Nanobody design against adenosylcobinamide kinase

The target is bacterial adenosylcobinamide kinase: MDGAAGSGRRLVFVLGGARSGKSAFAQRLCESLAGGGLYLATARALDDEMRERIRRHRSSRSERWTTVEEPLRVVEVLEETDAPVVLLDCLTLWLSNLLGAGLDDRAAAGEAERLVRLFGDDAAAHGPPQTVVAVSNEVGLGIVPENALARRFRDLAGSVNRTVAAAAHEVHFIAAGLPVRLK

The starting nanobody, numbered sequentially along its chain: QVQLVESGGGLVQAGGSLRLSCAASGNIYGEFDVGWYRQTPGSQRELVATIEFIGFILAGNTNYVDSVKGRFTISGDNAKNTVYLQMSSLKPEDTAVYYCNLDVHGSDPDLEYDYWGQGTQVTVSS

This is the structural model for those sequences.
Amino acid sequence: MDGAAGSGRRLVFVLGGARSGKSAFAQRLCESLAGGGLYLATARALDDEMRERIRRHRSSRSERWTTVEEPLRVVEVLEETDAPVVLLDCLTLWLSNLLGAGLDDRAAAGEAERLVRLFGDDAAAHGPPQTVVAVSNEVGLGIVPENALARRFRDLAGSVNRTVAAAAHEVHFIAAGLPVRLK
Amino acid sequence: QVQLVESGGGLVQAGGSLRLSCAASGNIYGEFDVGWYRQTPGSQRELVATIEFIGFILAGNTNYVDSVKGRFTISGDNAKNTVYLQMSSLKPEDTAVYYCNLDVHGSDPDLEYDYWGQGTQVTVSS
């Protein structure tokens, strides 16, 4: 009995390097779970021309999928939605956005902890079962950057990825388009 | 809306150095590459160097065209929303208008979108 006995939310975590196919895999996973849901993008169109190109591209998708662009208030969107499946794309950019908005590392990590708490035993996760598929970049396997801010971000993102993975029900690592189940 | 402003061009003697700057106005939320391109009259713009970003945070990956490897360095200053092209050992064939490009992308190549600066002239004499 899901949703009625505790948290109605399930977290699936998808990791991969840049251009690994992680977003395509996460999208296919979301579509296999439900015929519709919420695409929660932490990217935002930079002008109206870009937004219109994105809108035209997405018109080939099922009408049962809603897109929300939210660079910062991810937890709030997740608390308010009743979509049965949410594709959160992506955590790494979300952390970058938080730092860009003026949060320090501790505060940004605190937002990730707020996210994780949505999937705990707390009765705050009400309503029908919901699955969130969260996408993040694996940033720790590359060459150590020379830029100190990039090194700091790499460390923060790695720590957040560990926190999210510990809370997730499933963890997939995508290498060259091929998934490896880690949890 | 995002605008890109290049600066730092000018006249320099062969063997000299210049630092070009590309400052972005506005918040950038997305995965993108910043690139420097150059163009001489009658030719297409050609890539010089790129650097990857996740939002304004530098991801660290850079690429260079072979003709500038070892002479040019692309770098970023996240606090200033600015990307630099440090050019050294300049040659007369480096003379061109240099353009900053912001290439917004994701995993879907059909969603790429470019922003371009107005360009800055680099002239390398004798």

All structures and binding effects described here come from computer prediction, not from experiment.

Problem 1. The starting nanobody is the first parent, meaning the best design so far. What do the swaps Y29->F in CDR1 and E112->D in CDR3 do?

Solution. Predicted affinity decreases. Neither design has a reliable placement on the target, so contacts cannot say why.

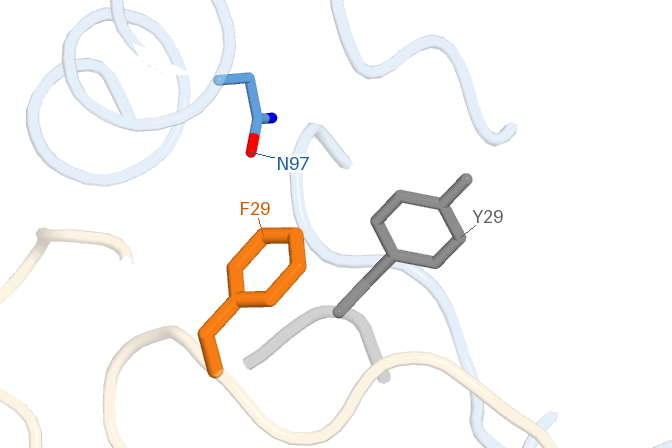
Y29->F near target N97, with the old binder overlaid on the new pose; old side chains are gray, new ones orange and target residues blue. Here and below, any dashes link polar atoms that lie close in one sampled model; some don't hold up in repeat predictions, and the text doesn't count them.

Problem 2. What follows from E52->G in CDR2 and D108->N in CDR3?

Solution. The pair is predicted to be tolerated. Two negative charges go, but the binding mode stays uncertain and the parent is kept.

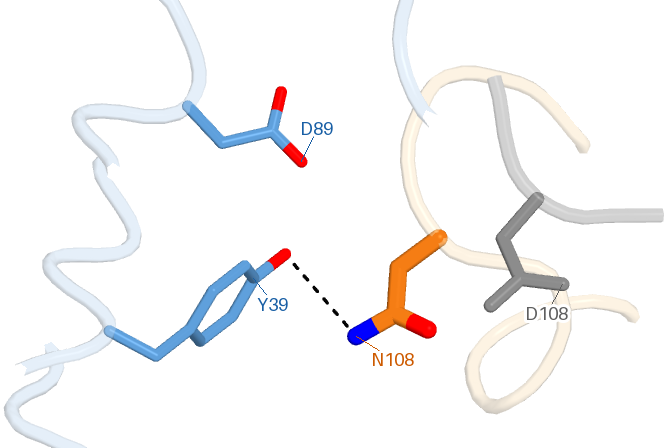
D108->N with target Y39 and D89, old binder overlaid.

Problem 3. How does L58->T in CDR2 fare with H105->E in CDR3?

Solution. Predicted affinity hardly moves. Trading a hydrophobic side chain for a polar one and adding an acid yields no dependable pose, and the parent stays.

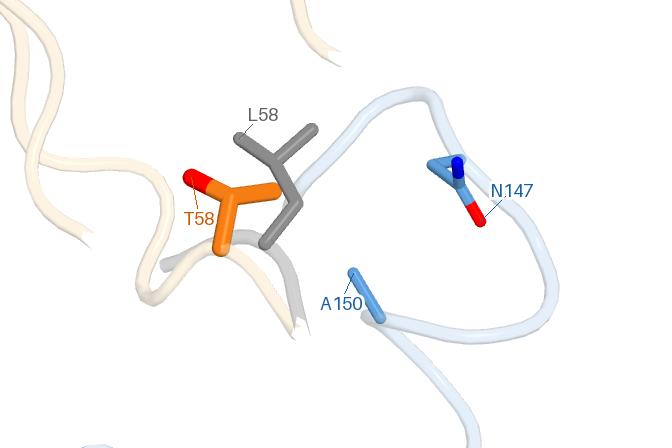
L58->T with target N147 and A150.

Problem 4. What about E112->M and Y115->V, both in CDR3?

Solution. The calculation disfavors them. An acid and an aromatic ring give way to aliphatic side chains, with no trustworthy interface to explain the result.

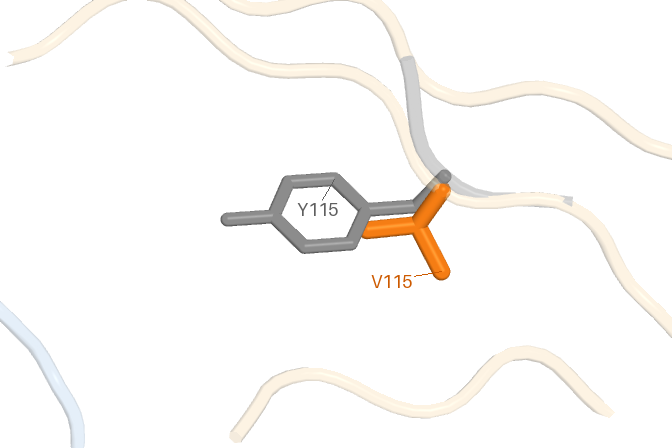
Y115->V, old binder overlaid, with no target residue close enough to draw.

Problem 5. What is the effect of H105->Q and D110->Y in CDR3?

Solution. They are predicted to be damaging. The new amide and ring leave the docking unresolved, so the cause is unknown.

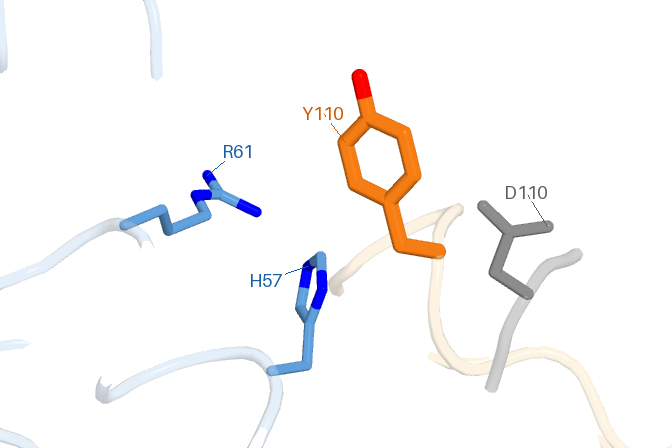
D110->Y with target H57 and R61.

Problem 6. How do H105->T and E112->Y in CDR3 compare with the parent?

Solution. Predicted affinity decreases. Again no credible pose emerges, and the starting sequence remains the parent.

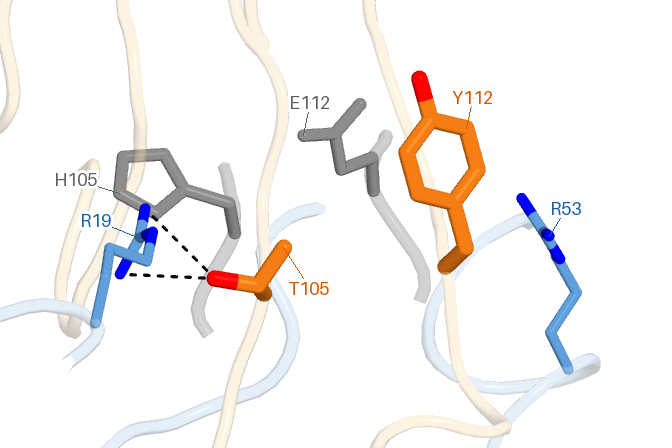
E112->Y and H105->T with target R19 and R53.

Problem 7. What happens with G30->A in CDR1 and P109->V in CDR3?

Solution. Predicted affinity increases greatly, and this design becomes the parent. The nanobody now has a defined pose, with A30 grazing target A43, L46 and L93, and V109 brushing target R19. Such light contacts seem too small to explain the gain. Alanine restricts a backbone more than glycine, while replacing proline frees it, so loop shape may be responsible. Neither swap can be credited alone.

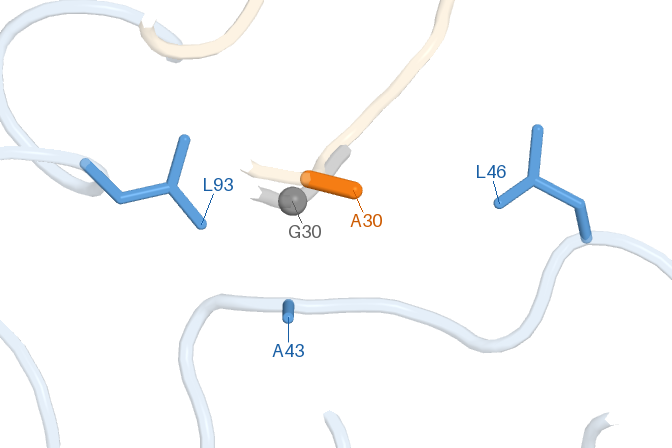
G30->A with target A43, L46 and L93.

Problem 8. What do V34->M in CDR1 and E112->D in CDR3 do?

Solution. The calculation favors the pair, and both are carried forward. Neither residue at 34 touches the target consistently, and the shorter acid at 112 keeps the backbone hydrogen bond to target R53. Binder S107 even loses its hydrogen bond to target S23, so the contacts leave the gain unexplained.

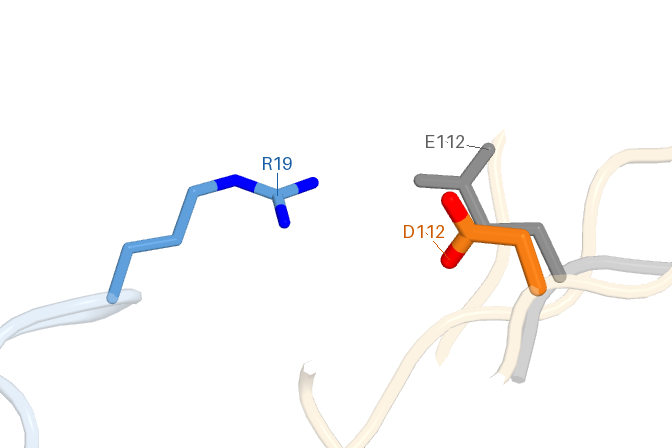
E112->D with target R19.

Problem 9. What comes of D33->A in CDR1 and L58->I in CDR2?

Solution. Both together are predicted to be tolerated, and the parent is retained. Position 33 has no lasting target contact either way. L58 skims target N147 and A150, and I58 only A150, so little appears to be at stake.

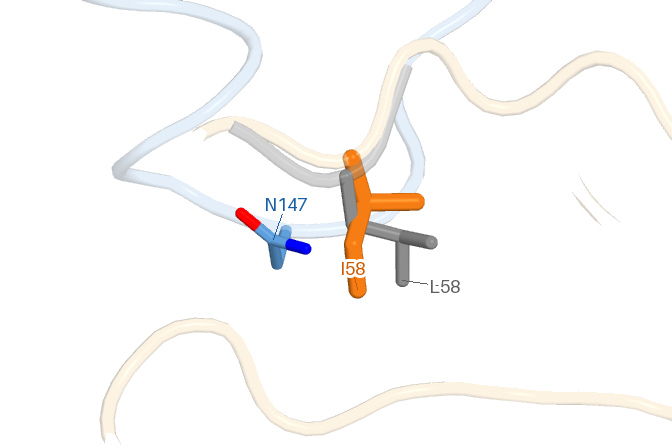
L58->I with target N147.

Problem 10. How does D33->S in CDR1 fare with G106->I in CDR3?

Solution. The pair is predicted to be advantageous and gives the new parent. Position 33 still makes no steady contact, but I106 packs against target M50 and I54, which glycine did not engage. Covering these hydrophobic helix residues is a plausible source of the gain, though the swap is not tested alone.

Neighbors shift too. Binder H105 now rests against and hydrogen-bonds to target R19, and the D108 backbone bonds to target Q27. Binder L111 leaves target I54, and D112 loses its backbone bond to target R53.

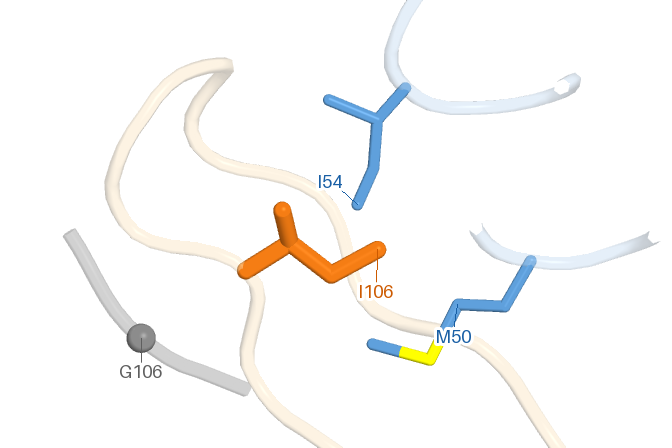
G106->I with target M50 and I54.

Problem 11. What is the effect of L111->Y and Y115->F in CDR3?

Solution. Predicted affinity is essentially unchanged, so the parent stays. Y111 keeps leucine's contact with target H57 and adds R53. F115 still lies against target L46 and D47 and adds M50, but lacks the hydroxyl that bonded to D47. Binder H105 also loses its hydrogen bond to target R19. Extra packing may offset the lost bonds.

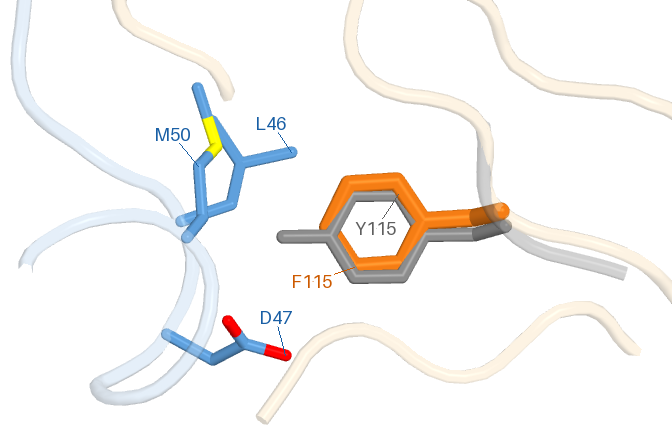
Y115->F with target L46, D47 and M50.

Problem 12. What about F56->L and I57->L in CDR2?

Solution. The calculation disfavors this design. L56 still meets target G100 but loses the backbone hydrogen bond to target S96. Where I57 nestles among target S96, L149, A150 and F153, L57 packs only against L99. The bond from binder H105 to target R19 also goes. Both swaps stay hydrophobic, which suggests that shape matters on this patch.

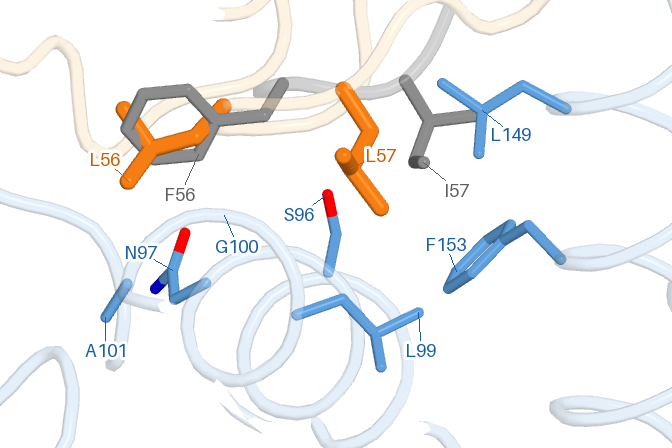
I57->L and F56->L with target residues including S96, L99, G100, L149 and F153.

Problem 13. What do A30->G in CDR1 and I57->L in CDR2 do?

Solution. Predicted affinity decreases sharply. G30 grazes target A43 and L93 just as alanine does, and L57 keeps most of isoleucine's partners, trading target A150 for L99. However, three backbone hydrogen bonds vanish: binder Y29 to target R44, and binder I54 and F56 to target S96.

Binder E31 gains a salt bridge to target K22, and binder I54 and L58 gain packing on target N137 and F153 respectively, apparently without compensating. Either swap may unsettle the loops.

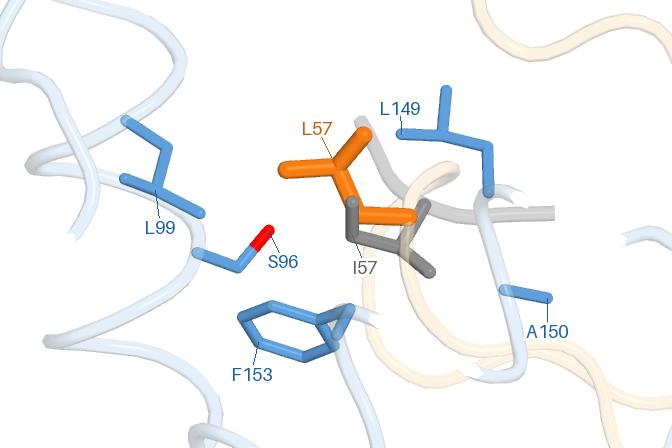
I57->L with target S96, L99, L149, A150 and F153.

Problem 14. What follows from G55->E in CDR2 and I106->L in CDR3?

Solution. The pair is predicted to be severely damaging. L106 preserves packing with target M50 and I54. G55 only brushes target L93 and S96, whereas E55 presses on L93, putting a charge beside a hydrophobic residue. Hydrogen bonds disappear from binder I54 to target S96, binder H105 to target R19, and binder D108 to target Q27. The glutamate is the likelier cause, but it is not isolated.

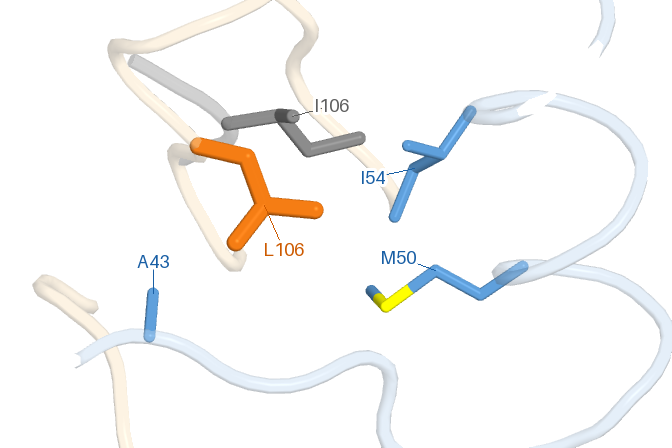
I106->L with target A43, M50 and I54.

Problem 15. How do I106->G and D112->G in CDR3 fare?

Solution. Predicted affinity decreases. G106 gives up the packing on target M50 and I54. In this parent D112 forms a salt bridge with target R19, whereas G112 merely grazes target R53. Binder H105 also leaves R19, and binder E31 loses its hydrogen bond to target N137. New contacts from binder L111 to target I54 and binder Y113 to target D47 seem unable to replace the lost hydrophobic and charge pairing.

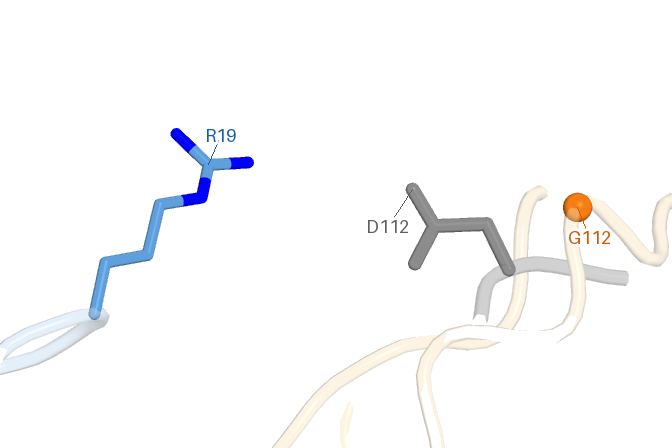
D112->G with target R19.

Problem 16. What happens with I28->S in CDR1 and Y113->M in CDR3?

Solution. This design is disfavored by the calculation. M113 keeps tyrosine's contacts with target E49, M50 and R53, but the small, polar S28 loses isoleucine's hold on target L46. Binder Y115 leaves L46 too, so uncovering that leucine may be costly. Binder V2 gains contacts with target D47, while the H105 hydrogen bond to target R19 and the D108 salt bridge to target R61 break.

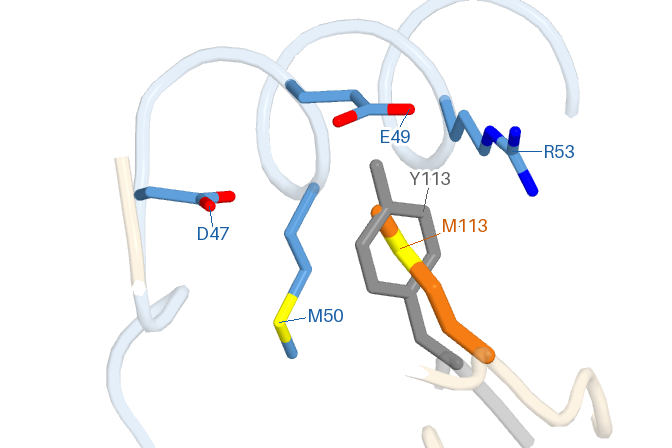
Y113->M with target D47, E49, M50 and R53.

Problem 17. What do I57->L in CDR2 and Y113->P in CDR3 do?

Solution. A large decrease in affinity is predicted. L57 shifts to target L99 and G100, keeping only L149 of its old partners. P113 retains target M50 but loses E49 and R53, and proline may also distort the loop. Binder F56 loses its backbone bond to target S96, binder H105 stops packing on target R19, and the D108 backbone bond moves from target Q27 to H57. Both loops are disturbed, so either swap could contribute.

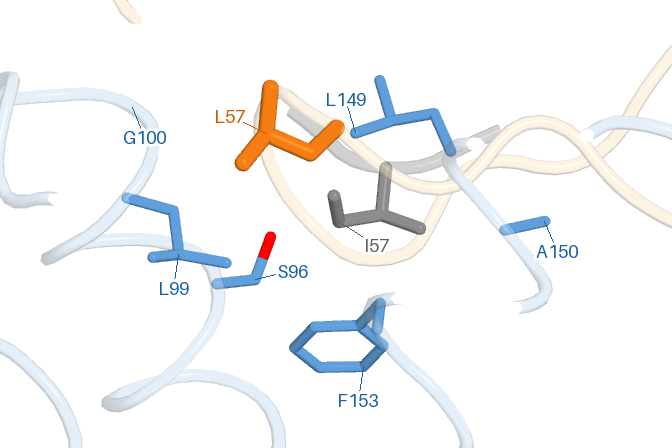
I57->L with target S96, L99, G100, L149, A150 and F153.

The best design overall comes from Problem 10 and carries G30->A, D33->S, V34->M, G106->I, P109->V and E112->D. The calculation strongly favors it over the start and models its interface with confidence.

Its sequence is: QVQLVESGGGLVQAGGSLRLSCAASGNIYAEFSMGWYRQTPGSQRELVATIEFIGFILAGNTNYVDSVKGRFTISGDNAKNTVYLQMSSLKPEDTAVYYCNLDVHISDVDLDYDYWGQGTQVTVSS

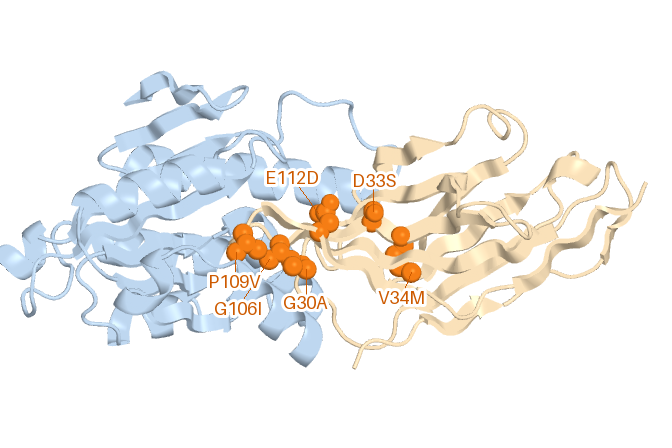
The whole final complex, target pale blue and binder pale orange, with side chains that differ from the start as orange spheres.

The predictions favor hydrophobic cover for the target's nonpolar patches: binder I28, V104 and Y115 on target L46, binder I106 on target M50 and I54, and binder I57 against target L149, A150 and F153. A long or aromatic side chain at binder 113 spans target E49, M50 and R53. Acids suit the nearby arginines, with binder D108 pairing with target R58 and R61, and D112 with target R19. The favored design also keeps backbone hydrogen bonds from binder Y29 to target R44 and from binder I54 and F56 to target S96, along with A30 and V109, which arrive together with the defined pose.

Binder positions 33, 58, 111 and 115 appear to accept some variation. The predictions argue against leucine at 57, which appears only in disfavored designs, and more tentatively against glutamate at 55, proline at 113, serine at 28 and glycine at 30, 106 or 112. Each is tested alongside another swap, so these remain inferences.